Substitutions in a minibinder against a MaoC family dehydratase

The target was a MaoC family dehydratase from Alphaproteobacteria.

Target sequence: MPAVDRAYVGHRFRPVAAVVEPRRLHAFFKAIGETNPAVIDPDESGLVAIPPTYLFCLEMLDADNPFGFVEEIGIGIGDILHADQSFTYHRPVHVGDRLTFQARVSDIFDKKNGQLTFVIQHVAVTDQNGRLAAEIRRTFVIKQEAPLQ

Starting binder sequence: MEVDAGDYSVRFSIEPEEDTTTFRIEFKHKQTGRIIRRSMRAPKSMKPSDAILELFRRAHRELRKLLQ

Folding the sequences together gives this model.
Amino acid sequence: MPAVDRAYVGHRFRPVAAVVEPRRLHAFFKAIGETNPAVIDPDESGLVAIPPTYLFCLEMLDADNPFGFVEEIGIGIGDILHADQSFTYHRPVHVGDRLTFQARVSDIFDKKNGQLTFVIQHVAVTDQNGRLAAEIRRTFVIKQEAPLQ
Amino acid sequence: MEVDAGDYSVRFSIEPEEDTTTFRIEFKHKQTGRIIRRSMRAPKSMKPSDAILELFRRAHRELRKLLQ
Repeated sequence: MPAVDRAYVGHRFRPVAAVVEPRRLHAFFKAIGETNPAVIDPDESGLVAIPPTYLFCLEMLDADNPFGFVEEIGIGIGDILHADQSFTYHRPVHVGDRLTFQARVSDIFDKKNGQLTFVIQHVAVTDQNGRLAAEIRRTFVIKQEAPLQ
Repeated sequence: MEVDAGDYSVRFSIEPEEDTTTFRIEFKHKQTGRIIRRSMRAPKSMKPSDAILELFRRAHRELRKLLQ
């Protein structure tokens, strides 16, 4: 049997919500070595635009297993040979924004005569006003179980 | 008000091996095509979130110039 059921194309994951909190953003800046208070100080007007690198991490920073959602569609974490994600940013995000990450499986296909399965996930990131702030494309390359003889 | 959030793309990849995992990050500025890349090999026990933070730390100074 294929490692991933093709019927999962179009599968929607439960949305994840996160609020951009000043204390967590400050800790992030310290962790990456940012020291300039003008960059990390959220107190002017309350409209401090966050760096896109923080959006990249926001979904993952709280998870012990940030790819655990793939188990929902039958993928064993140990079978993942490669995972990547890329971000397209549409609008700035500010401290205090509430973001919703809405993921779905957009494609599943095989390569190398069925030895590798590719799973493509699309994530829409919307703000509290329903506006699209970013999009994420995730690619997982899964090794296929050896066929039984 | 701020740098256009659509100015660049970020790619993060994970390639597990037998004893180590290779983590890579790439930033690409869309208008200029400028690319910042960083990578590291780490023990299998390293969480992807820790690898992301370390790679961001290594890229931060150059990335700041790109995002200004």

All structures and changes in binding were predicted by a computational model, not measured.

(1) G6Q and L67I, made together in the starting binder, were predicted to impair binding. Loop residue G6 had grazed target Y89 and H90, while L67, in the binder's helix, had rested on target P52. The variant could not be placed reliably on the target, so its contacts offered no explanation. The starting design remained the incumbent, the best design so far.

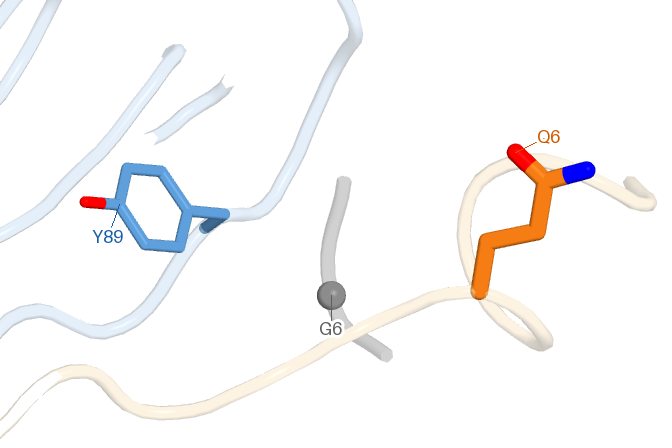
G6Q near target Y89, with the variant laid onto the earlier pose, the old side chain gray, the new one orange and the target blue. The close-ups each come from a single predicted structure, whose polar contacts are dashed; the text goes by what most predictions agree on, which may be fewer bonds.

(2) With V10M and P16F, both in the binder's first strand, the modelled interface improved greatly. Position 10 traded packing against target F56 and Y89 for P52, T53 and F87, keeping its backbone hydrogen bond to F87. P16 had touched only target L81, whereas F16 also reached I80 and formed a backbone hydrogen bond with L81. Replacing proline frees a backbone NH, which may have extended the pairing with the target's strand. The pose shifted, and binder A5 met target P52. Both substitutions entered the incumbent.

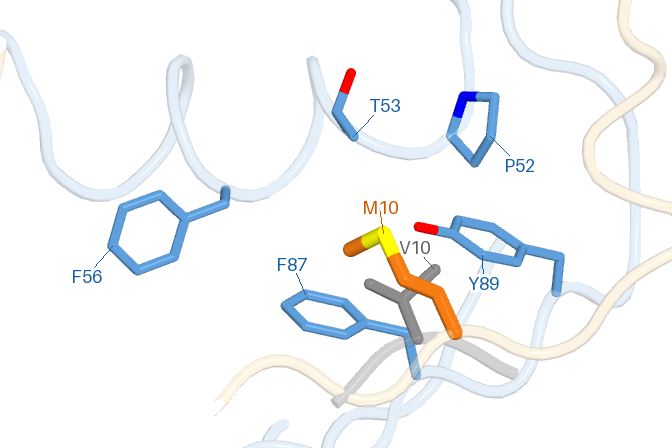
V10M among target P52, T53, F56, F87 and Y89.

(3) Combining M10Q with R57E gave a far inferior variant by the score. Q10 still lay against target T53 and F87 but lost P52 and the backbone bond to F87. In the helix, position 57 moved from target I32 to F28 and A31. Weaker strand pairing or the charge reversal could have been responsible, and a new hydrogen bond from binder R61 to the target A31 backbone did not compensate.

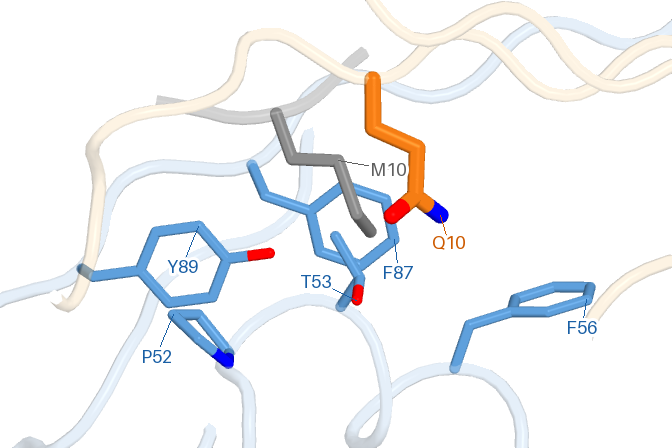
M10Q with target P52, T53, F56, F87 and Y89.

(4) The reversion M10V alone was predicted to diminish binding. Valine kept target P52 and F87, including the backbone bond, but did not reach T53, and binder A5 parted from P52. Methionine was thus preferred to valine alongside F16, perhaps partly because it left the neighbouring binder loop better seated.

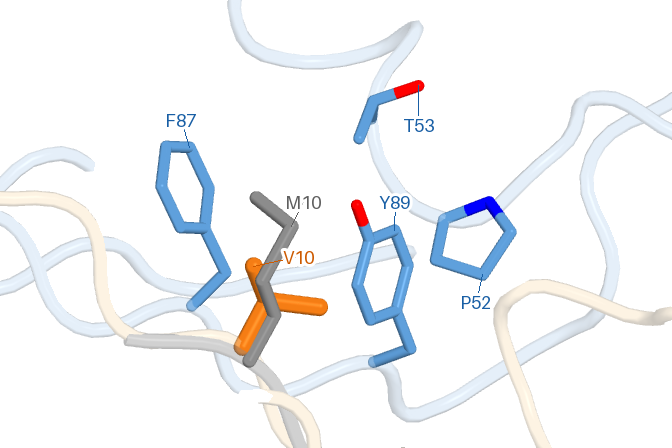
M10V beside target P52, T53, F87 and Y89.

(5) A variant carrying F16L and R57K was much less likely to bind, by the model. F16 had covered target I80 and L81, and R57 had leaned on target I32, but no dependable pose emerged for their replacements. Preserving hydrophobicity at one site and charge at the other was not enough, although the two effects could not be separated.

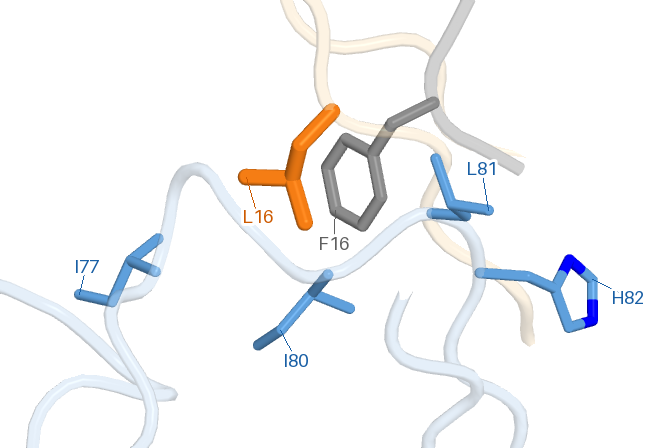
F16L near target I77, I80, L81 and H82.

(6) M10K was predicted to impair binding severely. The model found no convincing arrangement for the complex. Since methionine had lain among target P52, T53 and F87, a plausible cause was the cost of burying a charge in this largely nonpolar site.

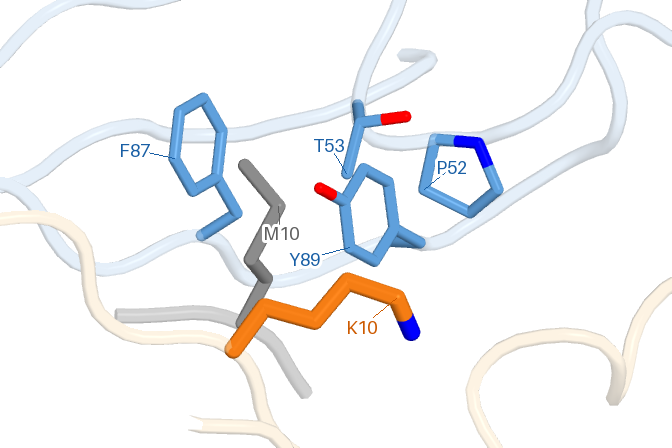
M10K with target P52, T53, F87 and Y89.

(7) After S9R and F16E, the modelled interface deteriorated sharply. In the first strand, S9 had only brushed target F87, and R9 formed a salt bridge with target D84. E16, however, kept none of the phenylalanine's contacts with target I80 and L81. The pose shifted, and binder M10 switched its backbone bond from target F87 to Q85, suggesting that the strand had slipped out of register.

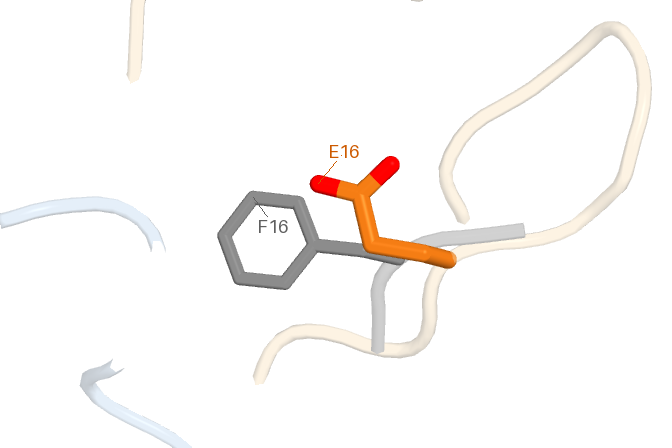
F16E, with the old binder laid onto the new pose and no target residue near enough to draw.

(8) By the score, E15R was far inferior to the incumbent. Glutamate and arginine alike made only glancing contact with target L81 and H82 from this first-strand position. The contacts did not explain why reversing the charge cost so much.

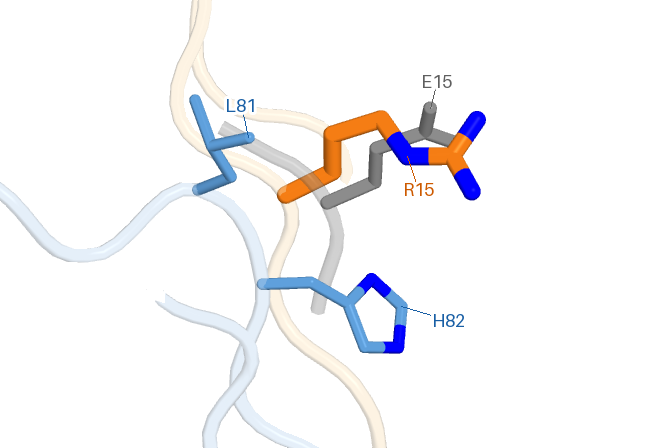
E15R beside target L81 and H82.

(9) The single substitution R57Y was predicted to diminish binding greatly. Tyrosine lay against target F28 and A31 instead of I32, and the pose shifted. Binder R61 took over the I32 contact, but on the strand M10 lost target P52 and R11 lost its packing against target D84. Accommodating a rigid ring on the helix may therefore have disturbed the strand.

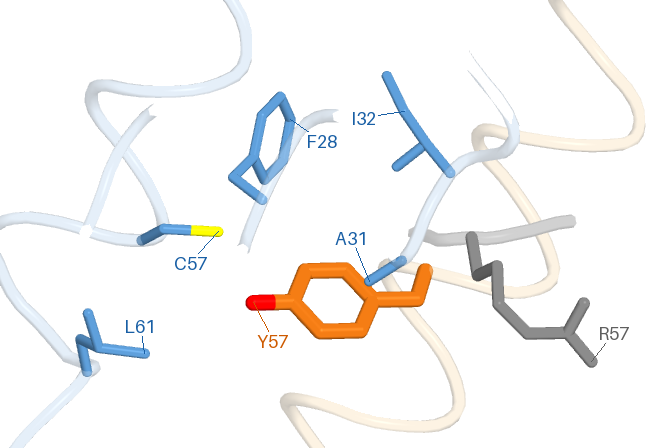
R57Y among target F28, A31, I32, C57 and L61, with the old binder laid onto the new pose.

(10) F12W together with R57Q made the design much less likely to bind, by the model. In the middle of the first strand, W12 retained target F56 and the backbone pairing with Q85, and added packing against F67, A83 and Q85. Q57 touched target A31 as well as I32. Yet the pose shifted, binder A5 and M10 both lost target P52, and M10 also lost T53. The local gains apparently did not repay the losses elsewhere.

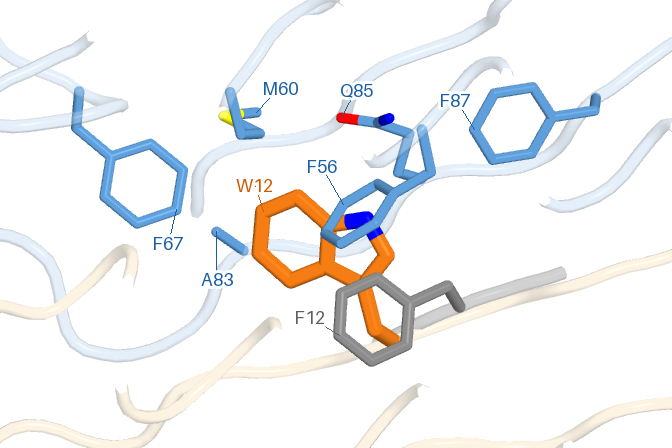
F12W among target F56, M60, F67, A83, Q85 and F87.

(11) With M10W and F12A, the modelled interface deteriorated markedly. W10 kept the methionine's contacts and added target F56 and Y89, hydrogen-bonding to the latter. A12 remained paired with the target Q85 backbone but no longer reached F56, and binder A5 lost target P52. Either the larger ring at position 10 or the missing ring at position 12 could have done the harm.

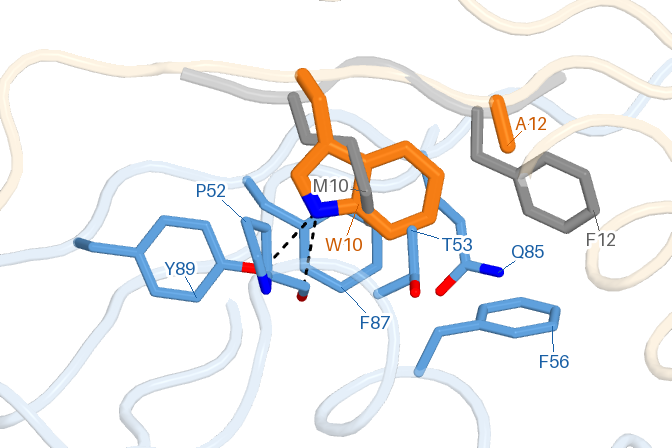
M10W and F12A with target P52, T53, F56, Q85, F87 and Y89.

(12) Pairing V3L with M10V produced an inferior variant by the score. Loop residue V3 had skimmed target P52, whereas L3 found no lasting partner. V10 held target F87 and touched Y89 but lacked P52 and T53, and binder A5 again left P52. The outcome resembled that of M10V alone, giving no sign that leucine helped.

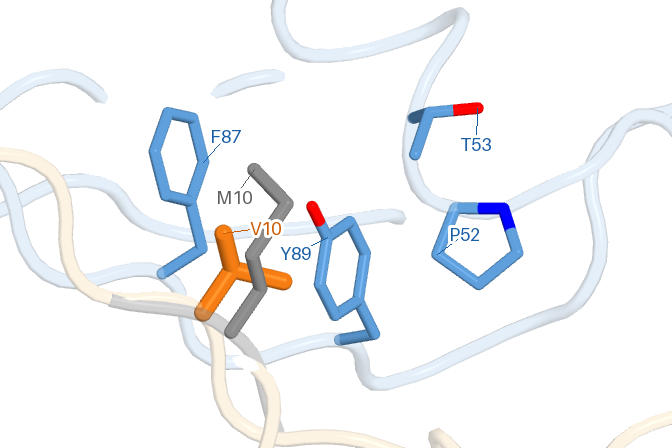
M10V near target P52, T53, F87 and Y89.

(13) H60Y and R64Y, a turn apart on the helix, were predicted to impair binding substantially. Y60 kept the histidine's contact with target I32 and gained packing and a hydrogen bond with E34. Y64 only grazed target E34 and N36, forfeiting the arginine's salt bridge to E34, and binder M10 lost target P52. The missing charge pair was a plausible cause, though it was not tested alone.

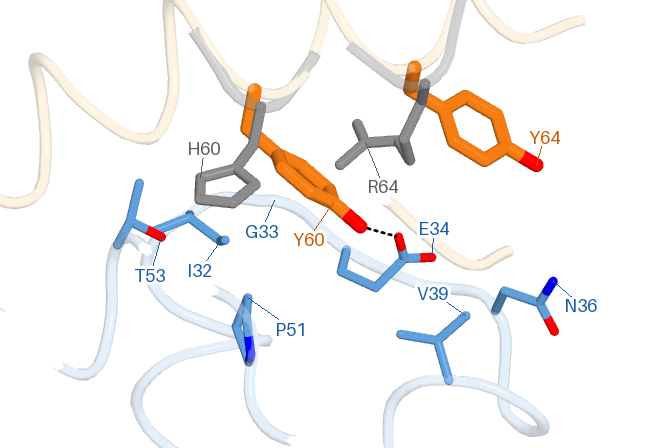
H60Y and R64Y near target I32, G33, E34, N36, V39, P51 and T53.

(14) M10T was predicted to boost binding. Threonine gave up target T53 but retained P52, F87 and the backbone bond to F87. Its branched side chain suits a strand, but so does valine, which had made the same contacts in variant 4 and fared worse. Threonine differed in carrying a hydroxyl and in leaving binder A5 against target P52, although its own contacts did not explain the gain. M10T was carried forward with F16.

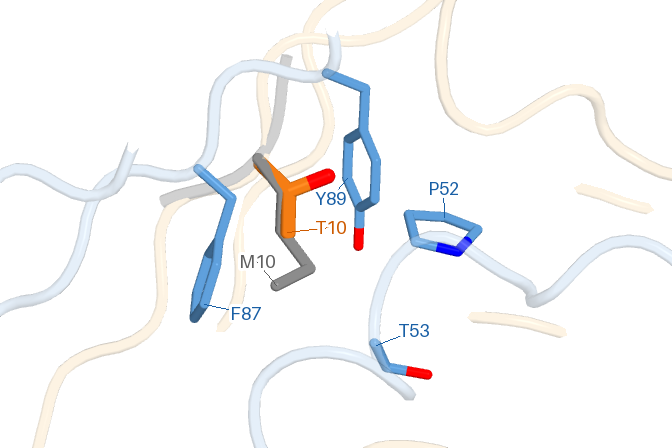
M10T beside target P52, T53, F87 and Y89.

(15) When I52V and F56A were introduced into the helix, the modelled interface deteriorated greatly. I52 had lightly touched target F56 and L61, while V52 met C57 and M60. Binder F56 had rested on target F28 and T53, while A56 met target F28, F56 and C57. The pose shifted, and binder F12 lost a hydrogen bond to target Q85. The new contacts may have reflected the binder settling into vacated space at the strand's expense.

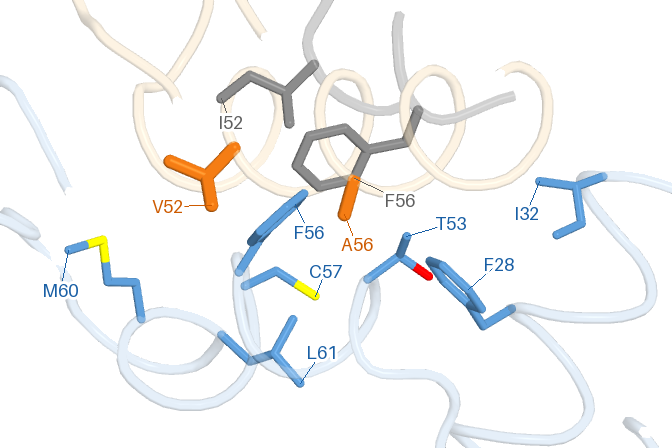
F56A and I52V among target F28, I32, T53, F56, C57, M60 and L61.

(16) The variant with F27L and S49V was more likely to bind than the incumbent, by the model. In the second strand, L27 kept target P52 but released T53. On the helix, V49 just reached target L61, where serine had made no stable contact. Binder A5 gained packing and a backbone hydrogen bond with target I50, and binder F56 gained target C57. These indirect gains may explain the result, but neither substitution could be credited alone. Both were kept.

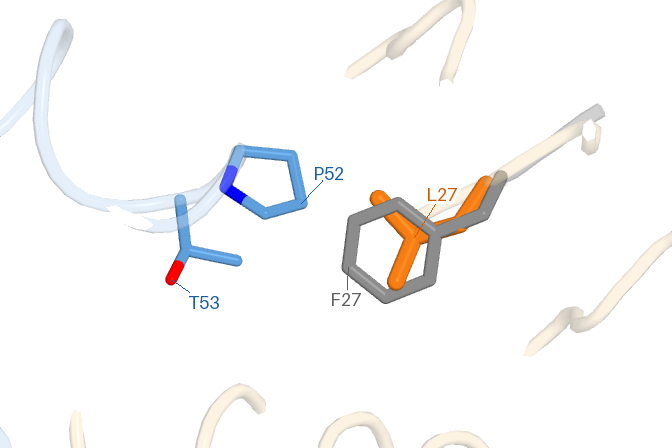
F27L beside target P52 and T53.

Variant 16 was the best design overall. It differed from the start by V10T, P16F, F27L and S49V, was far superior to it by the score, and had a confidently predicted interface.

Final binder sequence: MEVDAGDYSTRFSIEFEEDTTTFRIELKHKQTGRIIRRSMRAPKSMKPVDAILELFRRAHRELRKLLQ

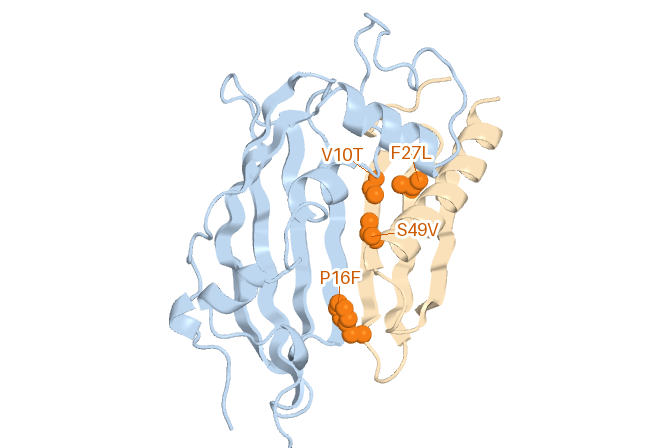
The whole final complex, with the target pale blue, the binder pale orange and the side chains that differ from the start as orange spheres.

The predictions favored a binder strand whose positions 10, 12, 14 and 16 paired by backbone hydrogen bonds with target F87, Q85, A83 and L81, respectively. Position 10 did best with small, uncharged threonine, ahead of methionine and then valine, while lysine was strongly disfavored. The best design placed phenylalanine at 12 against target F56, isoleucine at 14 against F67 and phenylalanine at 16 against I80 and L81. Binder R11 formed a salt bridge with target D84, and glutamate was much preferred to arginine at 15.

Beyond the strand, the favored design gathered binder V3, A5, Y8 and L27 around target P52, with A5 bonded to the target I50 backbone. Its helix set hydrophobic L53 and F56 against target F28, R57 and H60 against target I32, and positively charged R64 against target E34. The predictions argued against tyrosine at binder position 57 and, on the evidence of paired substitutions only, against replacing binder F12, F16, F56 or R64. Extra local contacts were generally not rewarded when they came with a loss of strand hydrogen bonds or of packing around target P52.